# Minibinder variants against a Micromonospora dioxygenase ferredoxin

The starting design was a helical, 93-residue minibinder with no reliably predicted position on its target, the ferredoxin subunit of the bifunctional 3-phenylpropionate/cinnamic acid dioxygenase from Micromonospora sp. KC606. All structures and binding effects here were computed, and no binder was made or tested.

Target: MIRVCPVSALSPGESLRVDAEPPIAVFHTEDGEILAIDDTCTHQDASLADGWLEGCEVECPLHGSRFNLRTGRVDAPPAKKPVRTHDVVIEDDHIYVELSDEEPNLPPGVTLGSRS

Starting design: SLLKMLQRRRRQKAPQVYHILAKNGPGDPEVEAVLKKILAFPKNKRPSEEDLEELIADAKKVAEKMGKKDVLEKVEKIFEEVKKIHAEVEAAQ

The two are predicted to dock like this:
């Protein structure tokens, strides 16, 4: 598991880019859920942690694709492929992420290990 | 609004510094001191540019003491992002 930060460090409405390959986005929704998805939009190279968080959806800041944070599915185009979701574990008031073993859906021109 | 998004991104930089330091220096007393400073920010208060700069200066000193060049580079990158966001916030007002 990746140790992220205390819950108190990530307030409702906030998100954080986790240092992983590929990078992971963690969201604390206004409803109190803490959810994790791949950070890289599947349409083009943009960070979803920098996007518009509304309810349990995030809108990519580049072209406005929307992703469901619970399922990783695309809720609005132009993205067509889902992002992976990752398990979030809260232990001792700390956020941990257990990475999915599925292959990520990366946009054209993005490869694993090209990001730090 | 754009201003709200920029302010949210700025607030996220303190927990991002937390994550980098905690991942790379667990149990180090100087790391723990910086982590404690990060946790002391009120959950609904935006840290000022000065507050973030102070945190990052502390984090840089700790990263240098660790001798881990990649950790220092990640902390420095976060600092540059904070400066960029601050400029964008000023321009959006």
């Amino acid at each position: 598991m990746i140790r992220v930060c205390p819950v108190s460090a990530l307030s409702p409405g906030e998100s954080l880019r986790v240092d992983a390959e590929p990078p992971i986005a963690v969201f604390h929704t206004e409803d109190g859920e803490i959810l994790a998805i791949d950070d890289t939009c599947t349409h083009q190279d943009a960070s979803l942690a920098d996007g518009w968080l509304e309810g349990c959806e995030v809108e990519c800041p580049l072209h406005g694709s929307r992703f469901n944070l619970r399922t990783g599915r695309v809720d609005a185009p132009p993205a067509k492929k889902p992002v992976r979701t990752h398990d979030v574990v809260i232990e001792d008031d700390h956020i941990y992420v257990e990475l999915s073993d599925e292959e990520p859906n990366l946009p054209p021109g993005v490869t694993l290990g090209s990001r730090s | 609004s754009l201003l709200k998004m920029l302010q949210r991104r700025r607030r996220q930089k303190a927990p991002q510094v937390y994550h980098i330091l905690a991942k790379n220096g667990p149990g180090d007393p100087e790391v723990e001191a910086v982590l404690k400073k990060i946790l002391a920010f009120p959950k609904n208060k935006r840290p000022s540019e000065e507050d973030l700069e102070e945190l990052i200066a502390d984090a840089k000193k700790v990263a240098e003491k660790m001798g881990k060049k990649d950790v220092l580079e990640k902390v420095e990158k976060i600092f540059e992002e904070v400066k960029k966001i601050h400029a964008e916030v000023e321009a959006a007002q």

Mutations refer to the binder. Each variant was built on and compared with the template, the best design up to that point.

## Ser1Pro/His19Gln

Ser1Pro/His19Gln ranked lower than the starting design. It changed the N-terminal residue and a position in helix 1, but neither design docked convincingly, so no contacts explained the drop.

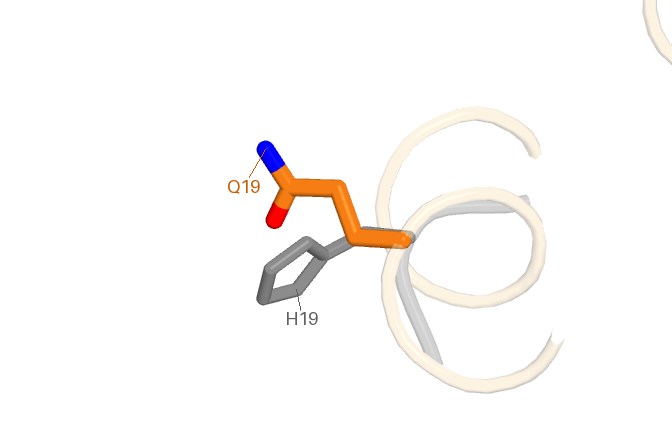
His19Gln, with the old binder overlaid on the new pose and no target residue in range; close-ups show old side chains in gray, new ones in orange and target residues in blue. Throughout, dashed lines are the polar contacts of just the one model drawn; a bond that most other predictions lack is treated as absent in the text.

## Lys4Glu/Pro15Ala/Lys23Glu

The calculation disfavored Lys4Glu/Pro15Ala/Lys23Glu. Helix 1 lost a proline and had two positive charges reversed, while the binder's placement remained uncertain.

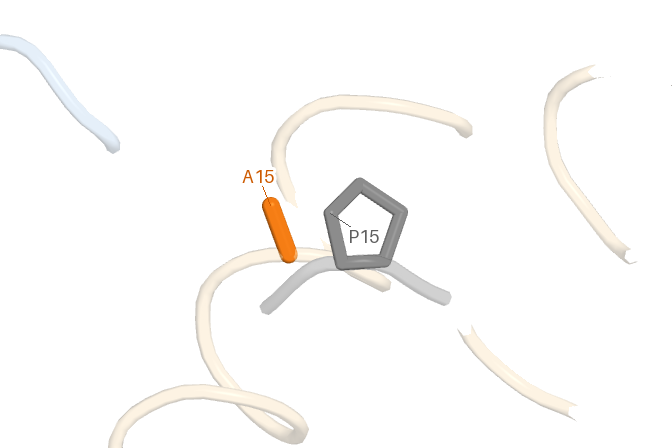
Pro15Ala, with the old binder overlaid on the new pose and no target residue nearby.

## Met5His/Tyr18Gly/Lys43Arg

Met5His/Tyr18Gly/Lys43Arg was expected to hurt binding. It replaced two large hydrophobic side chains in helix 1 and kept a positive charge in helix 2. Glycine tends to weaken helices, but without a dependable pose the cause was unclear.

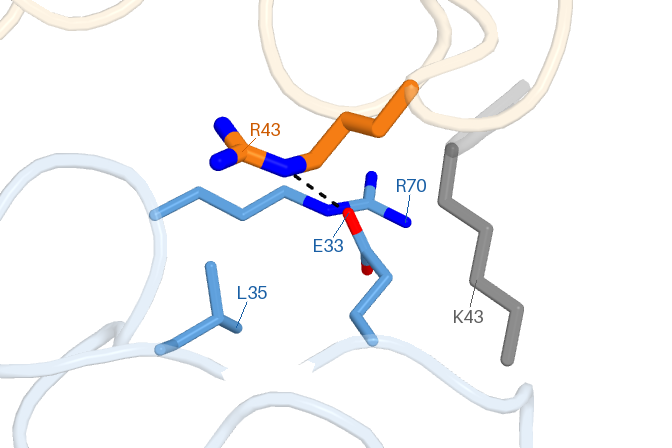
Lys43Arg near target Glu33, Leu35 and Arg70, with the old binder overlaid on the new pose.

## Leu2Tyr/Gln12Leu/Tyr18His

Predicted affinity fell with Leu2Tyr/Gln12Leu/Tyr18His. Redistributing polar and hydrophobic groups along helix 1 produced no defined interface.

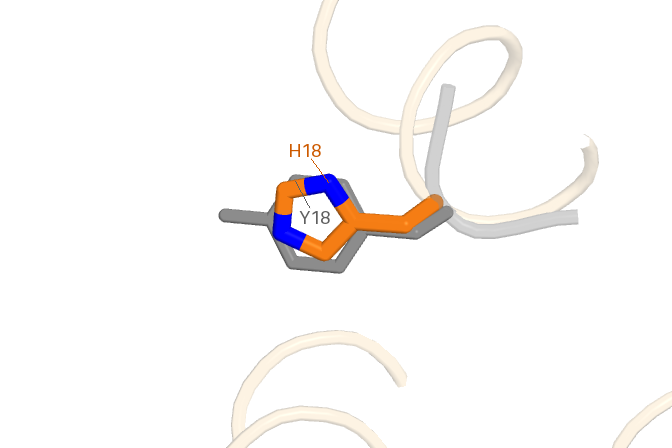
Tyr18His, with the old binder overlaid on the new pose and no target residue in range.

## His19Arg/Lys74Leu/Lys77Tyr

His19Arg/Lys74Leu/Lys77Tyr ranked below the template. Helix 1 gained an arginine and helix 4 traded two lysines for more hydrophobic residues, yet the binding mode stayed unresolved.

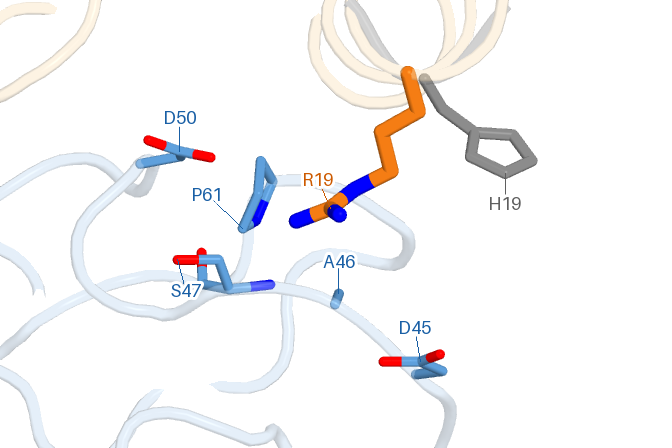
His19Arg near target Asp45, Ser47, Asp50 and Pro61, with the old binder overlaid on the new pose.

## Ser1Val/Arg8Asn

Ser1Val/Arg8Asn was predicted to destabilize the complex. The N-terminus became more hydrophobic and helix 1 lost a positive charge, with no trustworthy contacts to interpret.

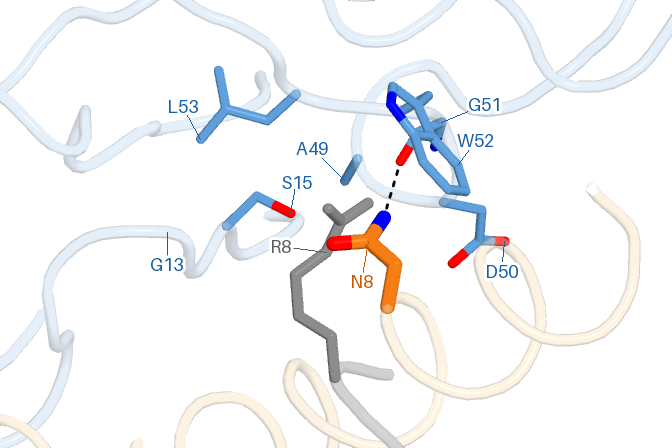
Arg8Asn near target Ser15, Asp50 and Trp52.

## Arg8Leu/Arg11Lys/Tyr18Phe

Arg8Leu/Arg11Lys/Tyr18Phe was disfavored by the calculation. Helix 1 became less polar but still found no definite site.

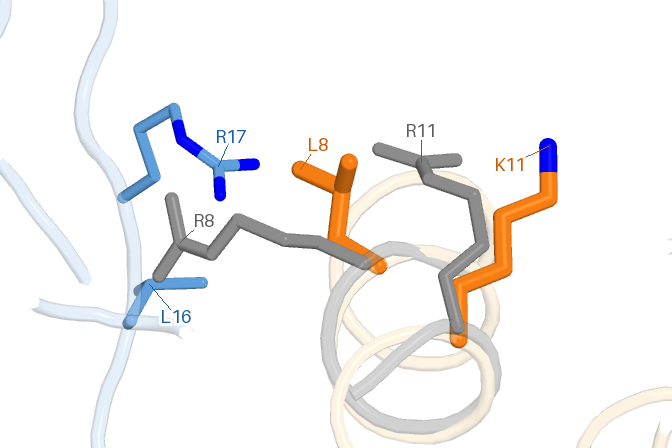
Arg8Leu and Arg11Lys near target Leu16 and Arg17, with the old binder overlaid on the new pose.

## His19Gln/Asp70Glu

His19Gln/Asp70Glu ranked lower. These modest changes in helices 1 and 4 left the pose uncertain, and the starting design remained the template.

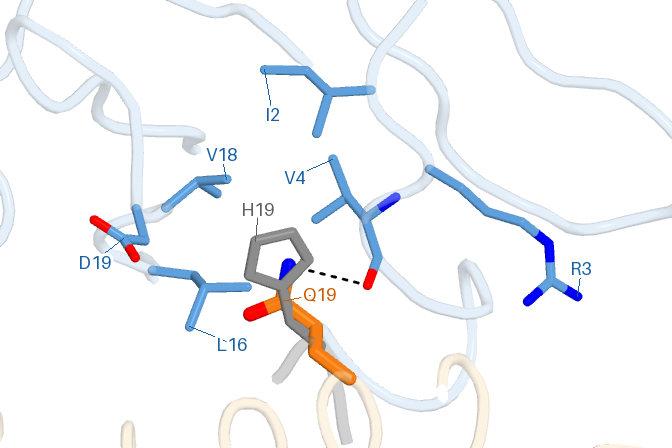
His19Gln near target Arg3, Val4, Val18 and Asp19.

## Pro15Leu/Ala22Ser/Asp70Lys

Predicted affinity rose sharply with Pro15Leu/Ala22Ser/Asp70Lys, which became the template. The binder now had a defined pose, with helix 1 against the target's N-terminal strands. Binder Leu15 packed against target Cys5, Ala9 and Leu16, and binder Ser22 hydrogen-bonded to target Arg3. Lys70, in binder helix 4, only grazed target Ser116.

Leucine plausibly both regularized the helix and covered a hydrophobic patch. Removing the proline had not sufficed in the earlier Pro15Ala variant, although that one also carried two charge reversals. No variant isolated Leu15's contribution.

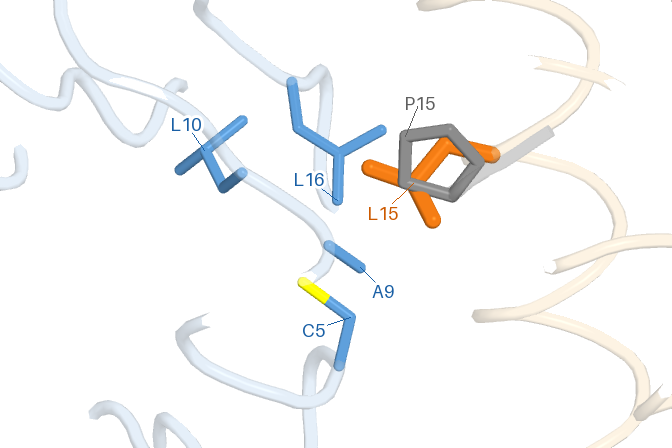
Pro15Leu with target Cys5, Ala9, Leu10 and Leu16.

## Leu15Tyr/Lys74Glu

Leu15Tyr/Lys74Glu was expected to hurt binding badly. The pose changed, and binder Tyr15 lay against target Pro61 and Leu62, away from the patch leucine had covered. In binder helix 4, Lys74 had packed against target Asp19 and formed a salt bridge with it, whereas Glu74 had no lasting contact. An oversized ring, repulsion from the aspartate, or both could have displaced the binder.

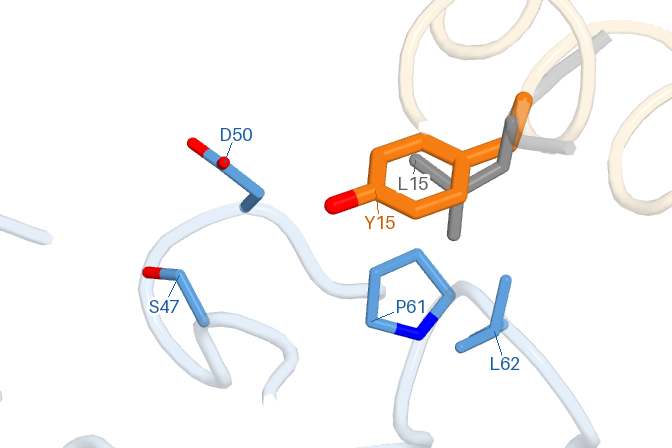
Leu15Tyr near target Pro61 and Leu62, with the old binder overlaid on the new pose.

## His19Asp

His19Asp alone ranked far below the template. Binder His19, in helix 1, had hydrogen-bonded to the backbone of target Arg3, Val4 and Asp19 while packing against Val4, Val18 and Asp19. With aspartate, the pose became unreliable. The shorter side chain probably could not reproduce the ring's bonding and packing, and it would have brought negative charge close to target Asp19.

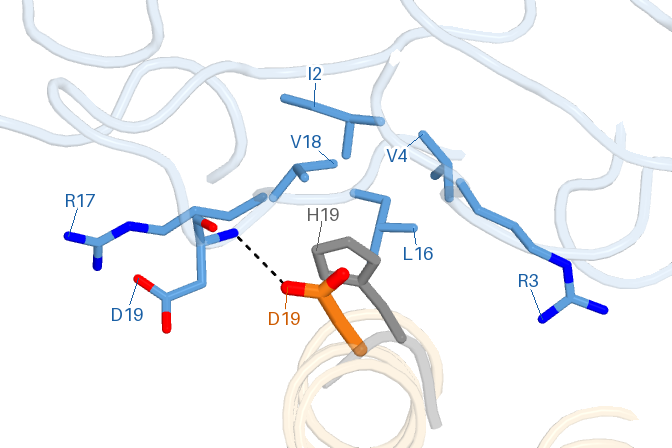
His19Asp with target Arg3, Val4, Val18 and Asp19.

## Val89Leu

The calculation disfavored Val89Leu. Neither side chain at this helix 4 position touched the target consistently, although binder Leu39 lost its packing against target Pro6. The larger residue may have shifted the helices, but the contacts gave no direct explanation.

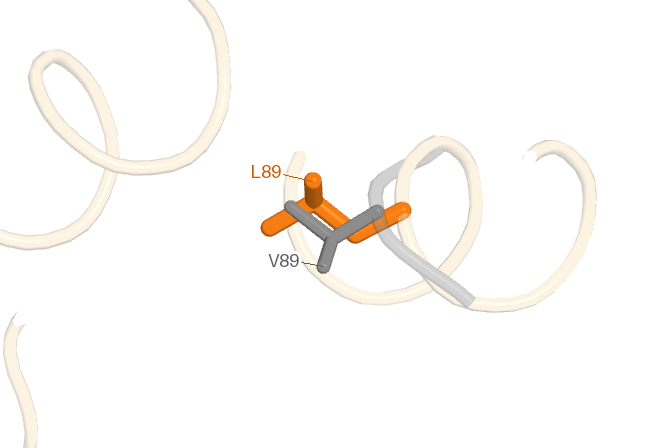
Val89Leu, with no target residue nearby.

## Gln16Glu/Lys70Asp

Gln16Glu/Lys70Asp was predicted to stabilize the complex substantially and was carried forward. In binder helix 1, Gln16 had packed against target Leu16. Glu16 kept that contact and also reached target Arg17, whose positive charge suits a carboxylate.

Binder position 70 reverted to its original aspartate and no longer brushed target Ser116, so the defined pose did not require Lys70 in this variant. Glu16 was the more plausible source of the gain, though the mutations were not separated.

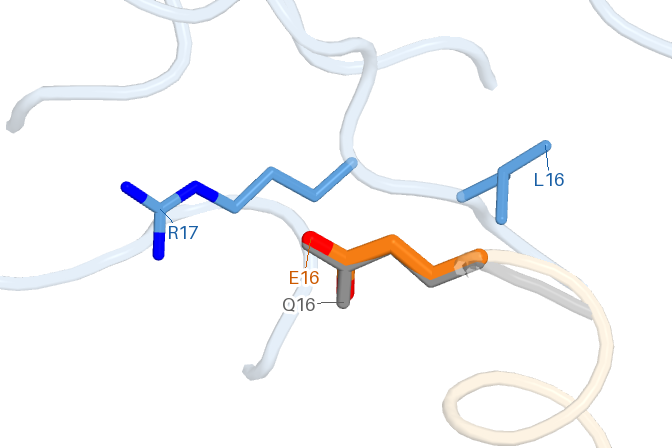
Gln16Glu with target Leu16 and Arg17.

## Arg9Phe/Glu16Pro/Lys43Arg

With Arg9Phe/Glu16Pro/Lys43Arg, predicted affinity fell steeply. In the template, binder Arg9 had hydrogen-bonded to the backbone of target Asp50, binder Glu16 had packed against target Leu16 and Arg17, and binder Lys43 had hydrogen-bonded to target Ser11. The variant had no dependable pose. Phenylalanine lacks a side-chain hydrogen-bond donor, and proline could have distorted the main binding helix, but the blame could not be apportioned.

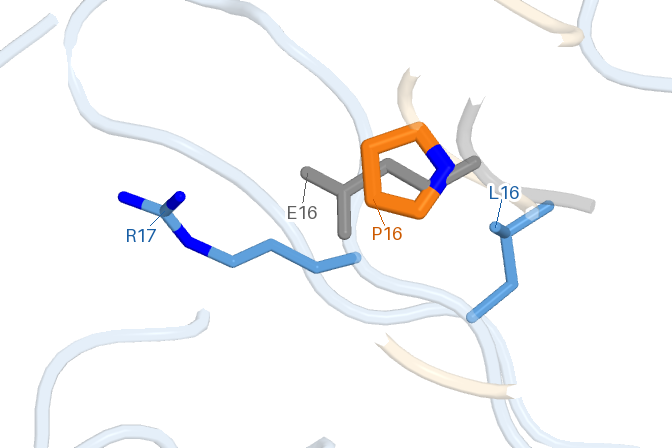
Glu16Pro with target Leu16 and Arg17.

## Ser22Ile

Ser22Ile ranked much lower. Binder Ser22, near the end of helix 1, only brushed target Val4 in this template, yet replacing it left the docking uncertain. A bulky, β-branched side chain may have crowded the target strand, suggesting that even a light contact can leave little spare room.

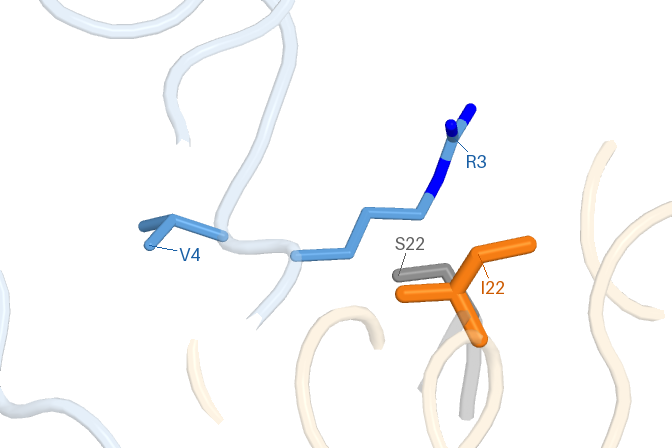
Ser22Ile beside target Arg3 and Val4, with the variant overlaid on the earlier pose.

## Pro42Lys

Pro42Lys was favored by the calculation and became the template. Pro42, in binder helix 2, had made no persistent target contact. Lys42 packed against target Ala9 and hydrogen-bonded to its backbone, as suits a long side chain tipped with a donor.

Meanwhile, binder Arg11 gave up its own bond to that backbone, binder His19 stopped packing against target Val4, and binder Glu81 came near the like-charged target Asp50. The added contact from helix 2 apparently outweighed these costs.

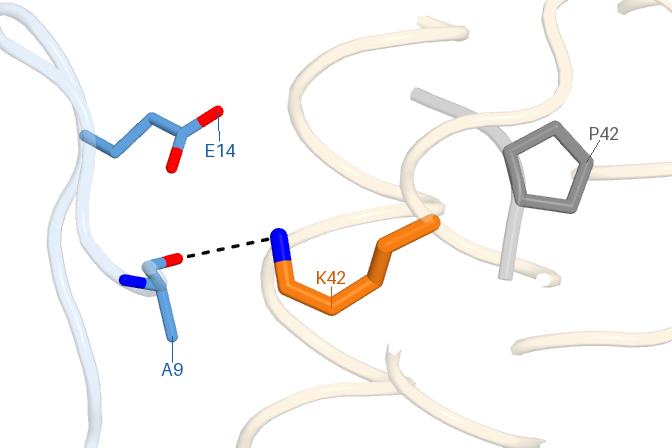
Pro42Lys with target Ala9 and Glu14.

## Arg11Ile/Lys13Tyr

Arg11Ile/Lys13Tyr was predicted to destabilize the complex severely. Both mutations removed salt bridges from helix 1. Binder Arg11 had paired with target Glu14, whereas Ile11 made no stable contact. Binder Lys13 had paired with target Asp50, despite lying near target Arg17, and Tyr13 scarcely reached either.

Binder Lys42 picked up a salt bridge to target Glu14, but binder Arg8, Gln12 and Ile20 lost contacts with target Glu14, Ser15 and Asp19, respectively. The two charges together seem to have helped seat the whole helix.

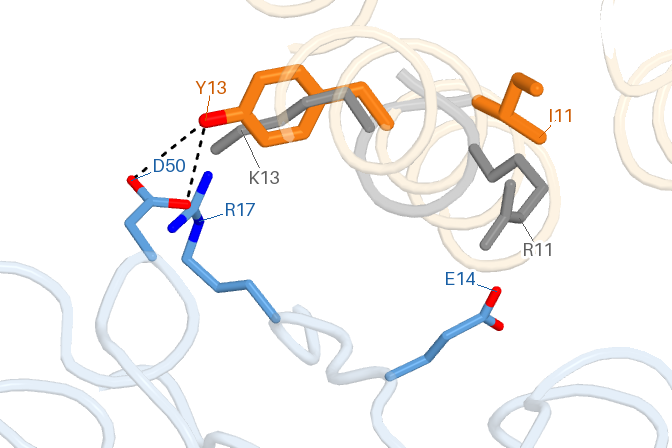
Arg11Ile and Lys13Tyr with target Glu14, Arg17 and Asp50.

## Leu15Lys/Lys23Tyr

Leu15Lys/Lys23Tyr was strongly disfavored by the calculation. Binder Leu15 had covered target Cys5, Ala9, Leu10 and Leu16, while binder Lys23 had formed a salt bridge and a backbone hydrogen bond with target Asp19. The variant could not be placed reliably. Likely causes were a charge forced into the hydrophobic patch, the loss of the charge pair, or both.

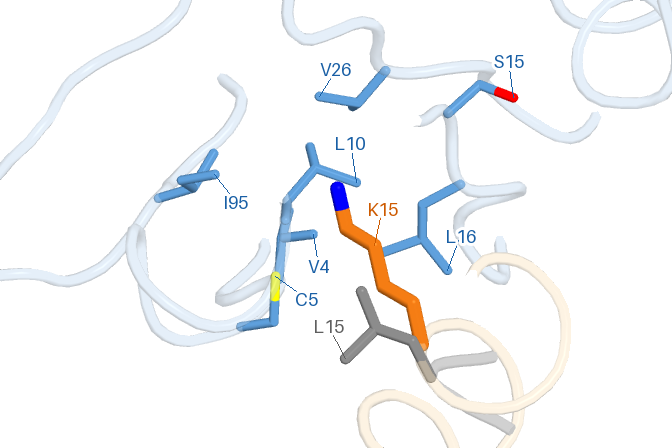
Leu15Lys among target Val4, Cys5, Leu10 and Leu16, with the variant overlaid on the earlier pose.

## Final design

The best design carried Pro15Leu/Gln16Glu/Ala22Ser/Pro42Lys. It ranked far above the start and had a confidently predicted interface.

Final sequence: SLLKMLQRRRRQKALEVYHILSKNGPGDPEVEAVLKKILAFKKNKRPSEEDLEELIADAKKVAEKMGKKDVLEKVEKIFEEVKKIHAEVEAAQ

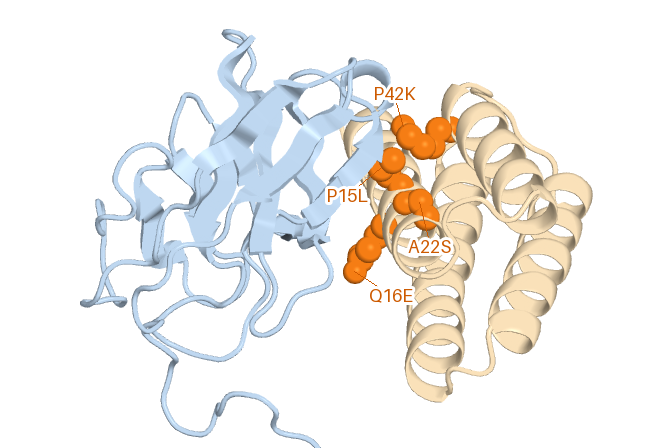
The final complex, with the target in pale blue, the binder in pale orange and side chains differing from the start as orange spheres.

## What the target wants from a binder

The predictions favored a helix laid along the target's N-terminal strands. At its center, binder Leu15 covered the hydrophobic patch of target Cys5, Ala9, Leu10 and Leu16, and binder His19 bonded to the target backbone at Arg3, Val4 and Asp19. Binder Tyr18 added packing against target Cys5 and Pro6, as did binder Met5 against target Trp52. Binder Gln12 hydrogen-bonded to target Ser15, and binder Arg9 to the backbone of target Asp50.

Around this center, the favored design matched charges: binder Arg11 with target Glu14, binder Lys13 with target Asp50, binder Glu16 with target Arg17, and binder Lys23 and Lys74 with target Asp19. A small residue suited binder position 22, and lysine at 42 reached target Ala9.

Single mutations argued against aspartate at binder position 19, isoleucine at 22 and, less strongly, leucine at 89. Combined mutations also suggested avoiding proline at 15 or 16, tyrosine or lysine at 15, and removal of the positive charges facing the target's acidic residues.